Side-chain substitutions in a minibinder against a protein arginine phosphatase

The target was the low molecular weight protein arginine phosphatase of a Syntrophomonadaceae bacterium.

Target sequence: MKKIVFICTGNTCRSPMAKGIMDNILREKYPLLKEQIEIETAGLMVFNGAPASAGAIRVMEEVGVDLLTHEAQMVSQEMLDSAEWILAMTKGHKDYLSEQFHQPQGLYTLYELVGEEKDILDPFGGEEEIYRECREELEGVIIRIIDVLNAEIK

Starting binder sequence: MSKVEKLIEKVQELQKEQEKFLEKVKDVKLTLKDKLMIESIRESLDGYLNALLINQSQEEADKYKGKIEEFFKIKAEREEIIKKKLEEQQ

The two are predicted to dock like this:
């Protein structure tokens, strides 16, 4: 079982969206790979079980992902130690993880994993279309991440 | 006014106070930790407000009341620290 952890700031937007997107693609196109993958999400600064953001809920509902039951959780050293891939949305998140936690292994931004230097910017405060653009960007990069993952497991 | 409505108004007030605070400190050089804390505060207030608006039941209000009160204390503590940094830079 390969554990993947998506990390953003509050665990209310980008990381739950990323998990929902990855679950959808795996379920639809890679059902055998899905059985080998455990996906968690967490945040760097989390307030006790905060729900997902309204924008994230709405744009993920458009693609059949229900975030209404999501509860934000704080990242822990134990979670990072057990993860094979720690996938941060931004370089800033990655730097914070490296500075605040002991020797995180398999730590990348999403784009680094596919050979690029780029951040998934926070859609918070924007109109619904900004959240949809974020979802579409995540869809694009996560498909490529799954290709990497599928090649490694074979 | 119902318990749920009072809680919704409190969250909306905190959102307005947060935005005014952010304008006040937009030129302050903040640590990465402070920046992440401010970002998380904004996102969490949105999430709590949306949850309360979707389901305005007494049960939903009771679920979040303690979390929101704790959140308010932490927000106030962090903002006071940042205000002191602003005063020291002037």
């Amino acid at each position: 079982m390969k554990k993947i952890v998506f990390i953003c700031t509050g665990n209310t937007c980008r990381s739950p969206m990323a998990k929902g997107i990855m679950d959808n693609i795996l379920r639809e196109k890679y059902p055998l790979l899905k059985e080998q993958i455990e996906i968690e999400t967490a945040g760097l600064m989390v307030f006790n079980g905060a729900p997902a953001s309204a924008g994230a809920i709405r744009v993920m509902e458009e693609v059949g992902v229900d975030l209404l039951t999501h509860e934000a959780q704080m990242v822990s050293q134990e979670m990072l130690d057990s993860a094979e891939w720690i996938l941060a949305m931004t370089k800033g998140h990655k730097d914070y993880l490296s500075e605040q936690f002991h020797q995180p292994q398999g730590l990348y931004t999403l784009y680094e994993l596919v050979g690029e230097e780029k951040d998934i910017l926070d859609p918070f405060g924007g109109e619904e279309e900004i959240y949809r653009e974020c979802r579409e960007e995540l869809e694009g990069v996560i498909i490529r991440i799954i290709d990497v993952l599928n090649a490694e497991i074979k | 006014m119902s318990k749920v409505e009072k809680l919704i108004e409190k969250v909306q007030e905190l959102q307005k106070e947060q935005e005014k605070f952010l304008e006040k400190v937009k030129d302050v050089k903040l640590t990465l930790k402070d920046k992440l804390m401010i970002e998380s505060i904004r996102e969490s207030l949105d999430g709590y407000l949306n949850a309360l608006l979707i389901n305005q039941s007494q049960e939903e209000a009771d679920k979040y009341k303690g979390k929101i009160e704790e959140f308010f204390k932490i927000k106030a503590e962090r903002e006071e620290i940042i205000k002191k940094k602003l005063e020291e830079q002037q």

Nothing was measured in the laboratory: all structures and effects on binding are computed predictions.

The first variant, E39Y+E43I, replaced two glutamates in the binder's second helix. Glu39 had hydrogen-bonded to target Thr9, while Glu43 had hydrogen-bonded to Thr12 and rested against Phe124; both lay near the target's similarly charged Asp122. The predicted effect was strongly negative, and the binder could not be placed reliably. Lost hydrogen bonding may have outweighed any relief of charge repulsion, though the substitutions could not be judged separately.

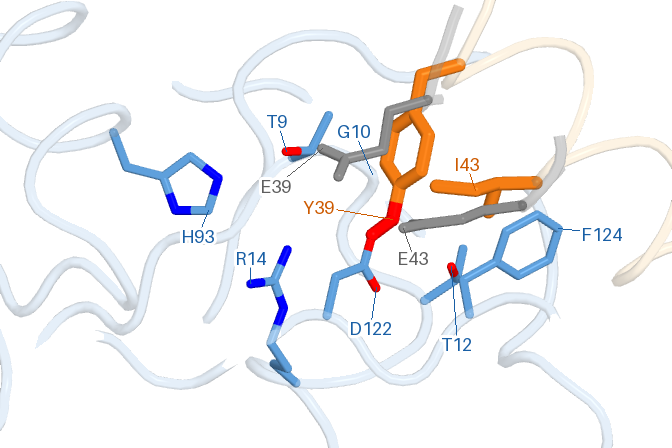
E39Y+E43I near target Thr9, Thr12, Asp122 and Phe124, with old side chains in gray, new ones in orange and target residues in blue. Here and below, any dashes link polar atoms that lie close in one sampled model; the text follows the consensus of the predictions, so the two can differ.

D46G removed the side chain of binder Asp46, also in the second helix, which had hydrogen-bonded to the backbone of target Ala54 and touched Phe124. This variant ranked worse than the starting design and had no dependable binding geometry. Glycine cannot supply that side-chain bond and may also have loosened the helix.

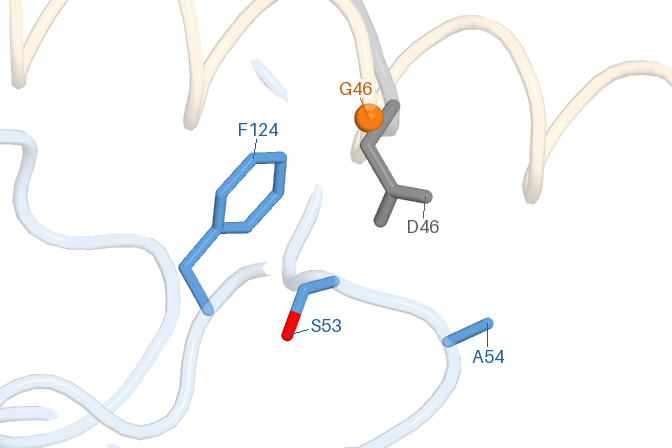
D46G beside target Ser53, Ala54 and Phe124.

D46Q put glutamine at the same site between target Ala54 and Phe124. A large loss was predicted, again with an uncertain placement. Glutamine can form hydrogen bonds, but its longer, neutral side chain probably fitted poorly where a short carboxylate had met the backbone.

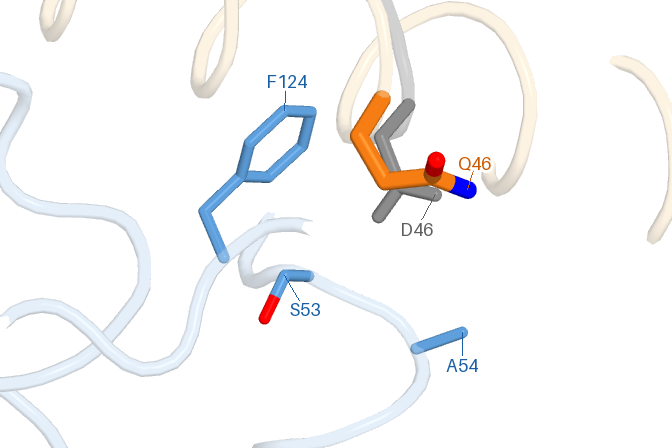
D46Q with target Ser53, Ala54 and Phe124.

E43L changed only the binder glutamate bonded to target Thr12. It was predicted to be very damaging, and no convincing complex emerged. Leucine might suit the ring of target Phe124 but cannot bond to a hydroxyl, suggesting that this site needed a polar group despite the nearby Asp122.

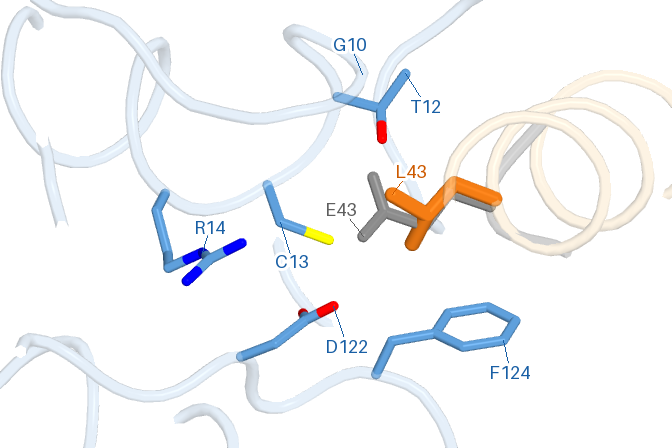
E43L near target Thr12, Arg14, Asp122 and Phe124.

D46T offered threonine in place of the aspartate bonded to target Ala54. It was expected to reduce affinity sharply, and its contacts could not be assigned with confidence. A branched, uncharged side chain was apparently a poor substitute for the carboxylate.

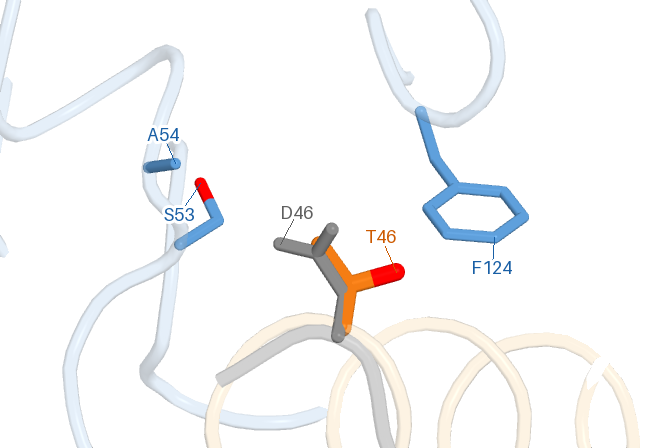
D46T next to target Ser53, Ala54 and Phe124.

S44L enlarged a serine of the binder's second helix that lay against target Phe47. The variant ranked far worse, with no reliable bound arrangement. Although leucine often pairs well with aromatic rings, there was probably too little room for it here.

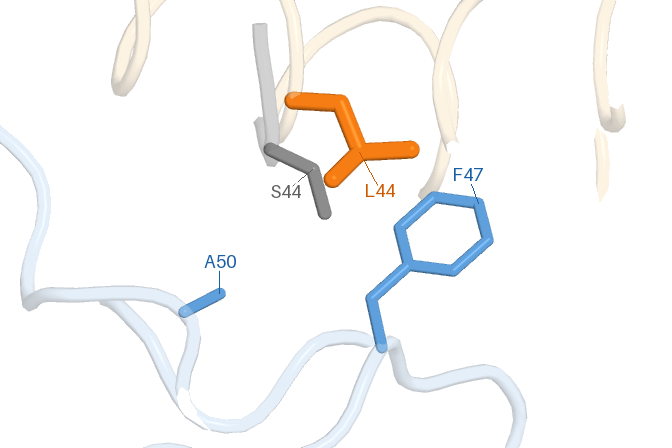
S44L beside target Phe47 and Ala50.

I54R+R78F altered binder Ile54, a second-helix residue that only grazed target Leu68, and Arg78, a third-helix residue with no lasting target contact. The predicted effect was positive, and this variant became the current lead. Arg54 lay against Leu68 and binder Leu36 gained contact with target Met45, while Phe78 made no persistent contact. Arginine's longer reach may have helped, but an indirect contribution from Phe78 could not be excluded.

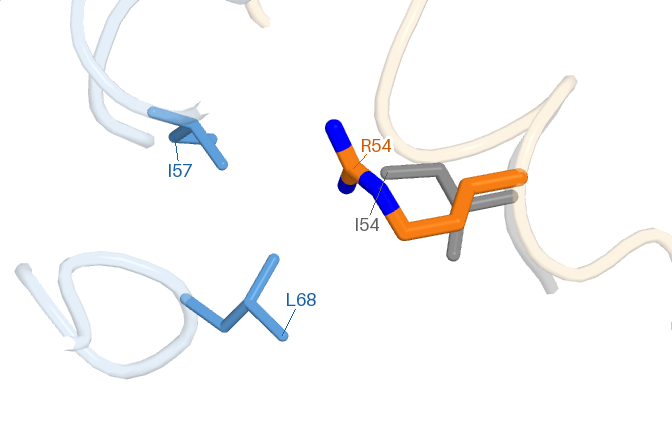
I54R near target Ile57 and Leu68.

F71L reduced the size of a third-helix binder residue that rested on target Phe47. It brought a predicted gain and was carried forward. Leu71 kept that contact, and binder Ser44 regained the contact with Phe47 seen in the starting design. The smaller hydrophobic group may have let the target's ring settle more snugly between the helices.

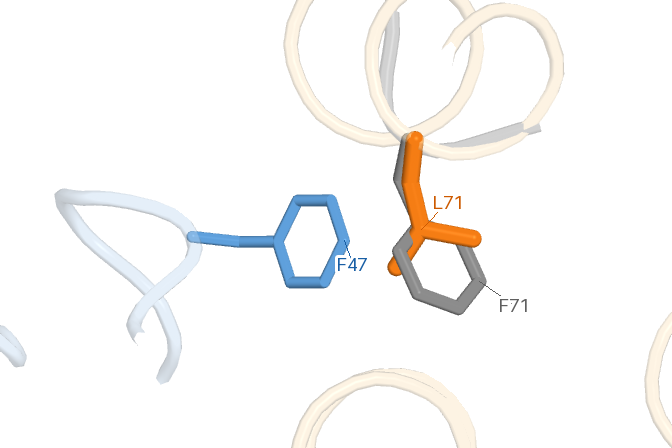
F71L beside target Phe47.

R54K exchanged the binder arginine lying against target Leu68 for lysine. It ranked worse than the current lead. Lys54 still touched Leu68, binder Leu32 reached target Gly92, and binder Glu39 formed a salt bridge with target Arg14. These contacts did not explain the loss, although positive charge alone was evidently insufficient at position 54.

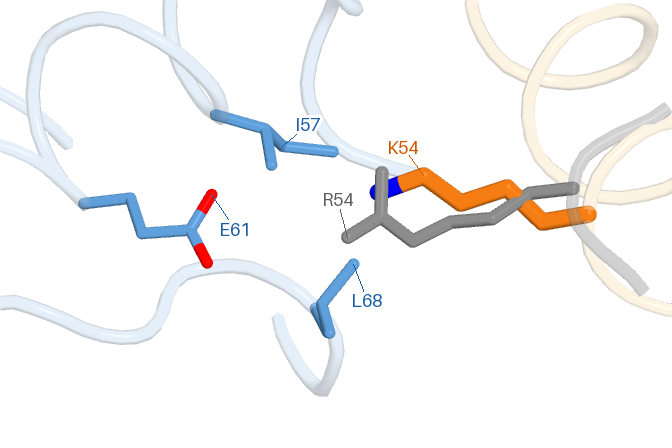
R54K with target Ile57, Glu61 and Leu68.

D46S replaced binder Asp46, whose only steady contact in the current lead was target Phe124. The predicted effect was negative. Ser46 retained the contact, so packing offered no clear explanation. With glycine, glutamine and threonine also unfavorable, the site seemed to prefer a short, negatively charged side chain.

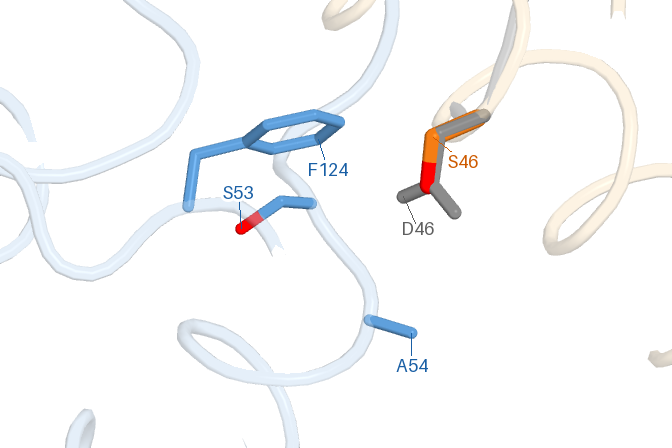
D46S near target Ser53, Ala54 and Phe124.

E43Q+Y48V changed the binder glutamate bonded to target Thr12 and a second-helix tyrosine that covered target Ala50 and Pro51. Together they were expected to reduce affinity greatly. Gln43 hydrogen-bonded to both Thr12 and Asp122, but Val48 scarcely reached Pro51, and binder Met37 and Ser40 lost contact with target Phe47. Poorer packing along this target loop was a plausible cause, though the loss of Glu43's charge may also have mattered.

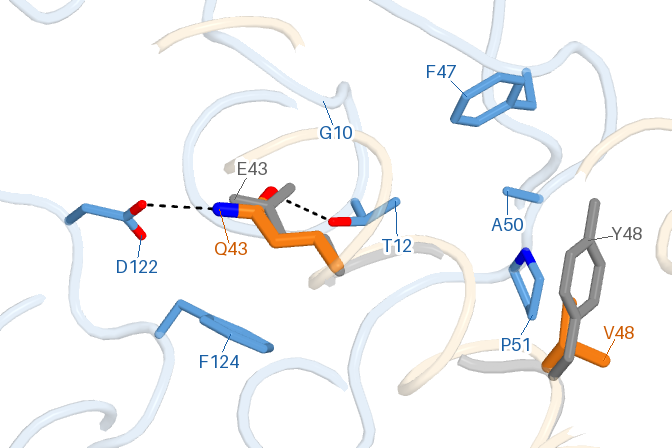
E43Q+Y48V with target Thr12, Ala50, Pro51, Asp122 and Phe124.

L32N+L36K replaced two leucines early in the binder's second helix. Both had touched target Tyr96, and Leu36 also met Thr9, Leu44 and Met45. The pair ranked far worse. Asn32 had no stable partner, and Lys36 lost Leu44 while keeping the other contacts. Polar groups probably suited this largely hydrophobic patch poorly, although neither substitution was tested alone.

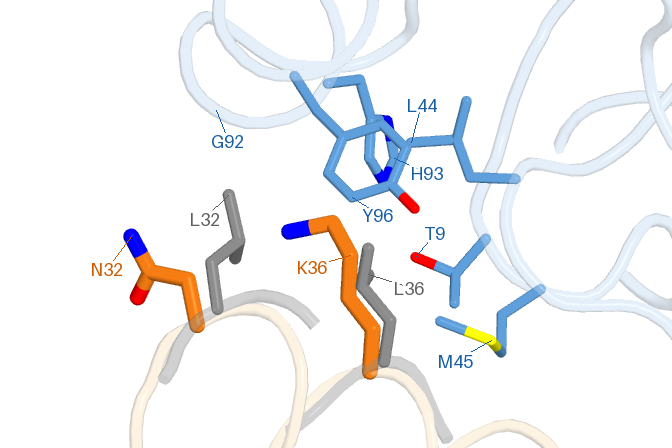
L32N+L36K near target Thr9, Leu44, Met45 and Tyr96.

I74M altered another third-helix binder residue in contact with target Phe47. It was predicted to be tolerated, with essentially no change, and was not adopted. Methionine preserved the contact, suggesting that either nonpolar shape could serve there.

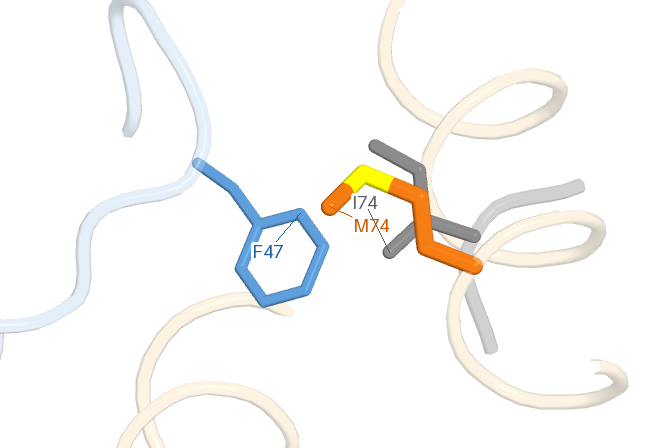
I74M beside target Phe47.

A51G removed a methyl group in the binder's second helix that lightly brushed target Pro51. A loss was predicted. Gly51 made no steady contact, and either the missing methyl or glycine's weaker preference for helices could have been responsible.

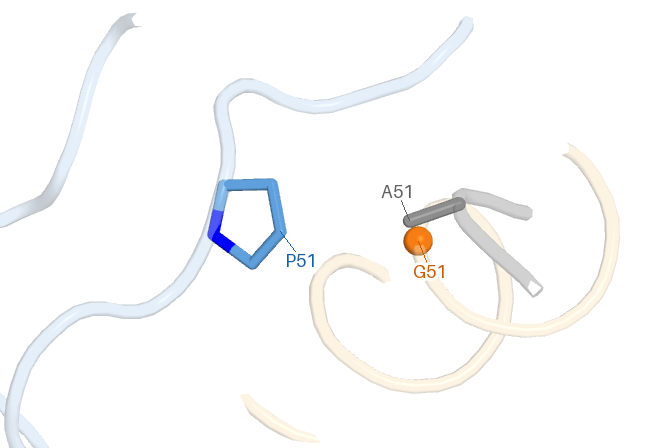
A51G next to target Pro51.

K63T+I74M combined the methionine substitution at target Phe47 with replacement of binder Lys63, a third-helix residue in marginal contact with target Glu71. This variant ranked worse. Met74 still met Phe47, whereas Thr63 had no lasting partner. Because I74M alone had been neutral, K63T was the likelier cause, perhaps through lost attraction to the glutamate.

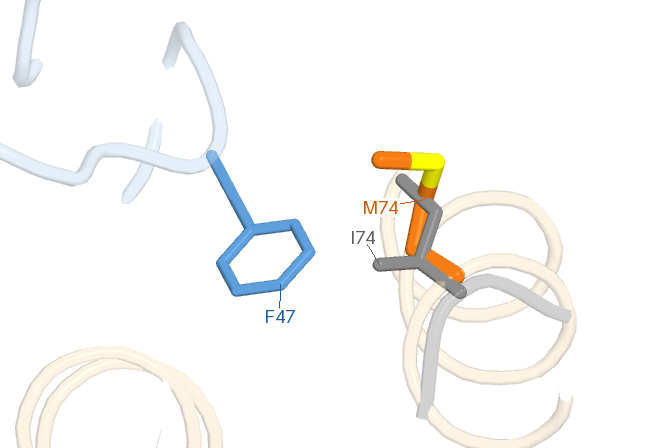
I74M with target Phe47.

L36W placed tryptophan where the binder leucine had touched target Thr9, Leu44, Met45 and Tyr96. It was expected to enhance affinity greatly and became the current lead. Trp36 kept those partners and extended to Gly92 and His93. Elsewhere, binder Arg54 formed a salt bridge with target Glu61, and binder Leu32 lost contact with Tyr96. The broad indole ring probably filled a hollow that leucine had only partly occupied.

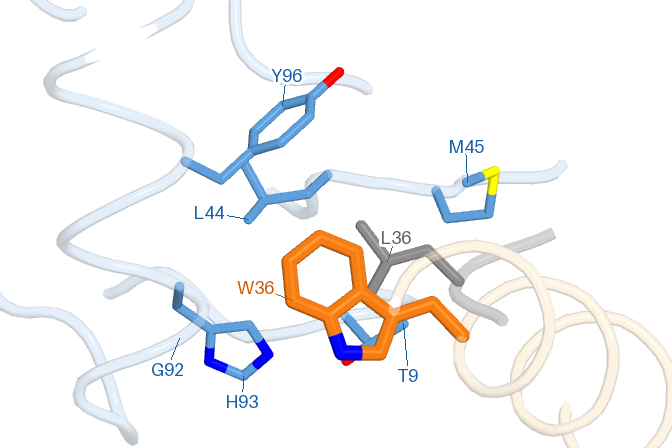
L36W among target Thr9, Leu44, Met45, Gly92, His93 and Tyr96.

E39N shortened and neutralized the binder glutamate that hydrogen-bonded to target Thr9 near Asp122. The predicted effect was negligible, so the current lead was kept. Asn39 lost the bond and only skimmed Asp122. Relief of charge repulsion may have roughly offset the missing hydrogen bond.

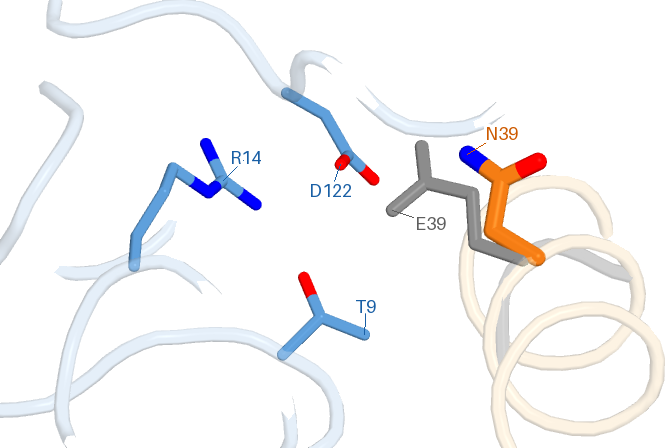
E39N near target Thr9, Arg14 and Asp122.

W36L+K67N restored leucine in place of the binder tryptophan that reached target Gly92 and His93, and replaced Lys67, a third-helix residue lying against target Gly49. The combination was predicted to be highly damaging. Asn67 hydrogen-bonded to the backbone of target Asn48 and binder Leu32 regained Tyr96, but Leu36 fell short of Gly92 and His93. The links from binder Asp46 to target Ala54 and from binder Arg54 to target Glu61 also disappeared. Given the earlier L36W result, removing tryptophan probably explained much of the loss; the separate effect of K67N remained unknown.

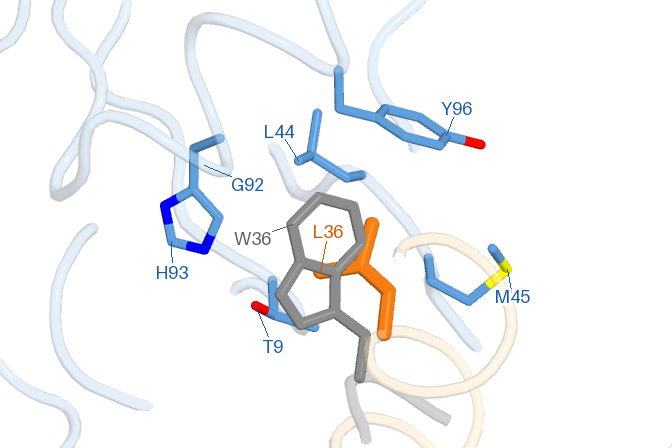
W36L with target Thr9, Leu44, Met45, Gly92, His93 and Tyr96.

The best design overall carried L36W+I54R+F71L+R78F. It ranked far better than the starting design, and its interface was predicted with confidence.

Final binder sequence: MSKVEKLIEKVQELQKEQEKFLEKVKDVKLTLKDKWMIESIRESLDGYLNALLRNQSQEEADKYKGKIEELFKIKAEFEEIIKKKLEEQQ

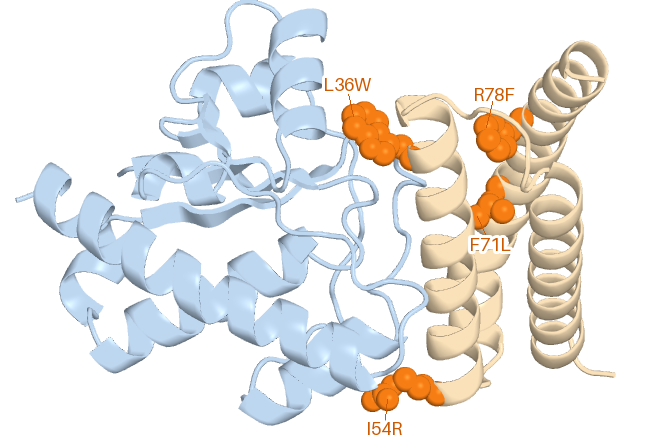
The final complex, with the target in pale blue, the binder in pale orange and side chains that differ from the start as orange spheres.

For this target, the predictions favor a large aromatic side chain at binder position 36, where tryptophan spanned target Thr9, Leu44, Met45, Gly92, His93 and Tyr96. Around target Phe47, which was enclosed by binder Met37, Ser40, Ile41, Ser44, Leu71 and Ile74, they favor close fit over added bulk: serine at 44, leucine at 71, and isoleucine or methionine at 74. They also support keeping binder Ala51 and, less certainly, Tyr48 against target Pro51.

Among the polar positions, the predictions favor binder Glu43 bonded to target Thr12 and binder Asp46 bonded to the backbone of target Ala54, both beside Phe124. Arginine is preferred to lysine at binder position 54, near target Leu68 and Glu61, and binder Lys63 appears worth keeping opposite target Glu71. Position 39 accepted either glutamate or asparagine. The predictions argue against a hydrophobic residue at 43, any of the tested replacements at 46, leucine at 44, glycine at 51, and making positions 32 and 36 polar together.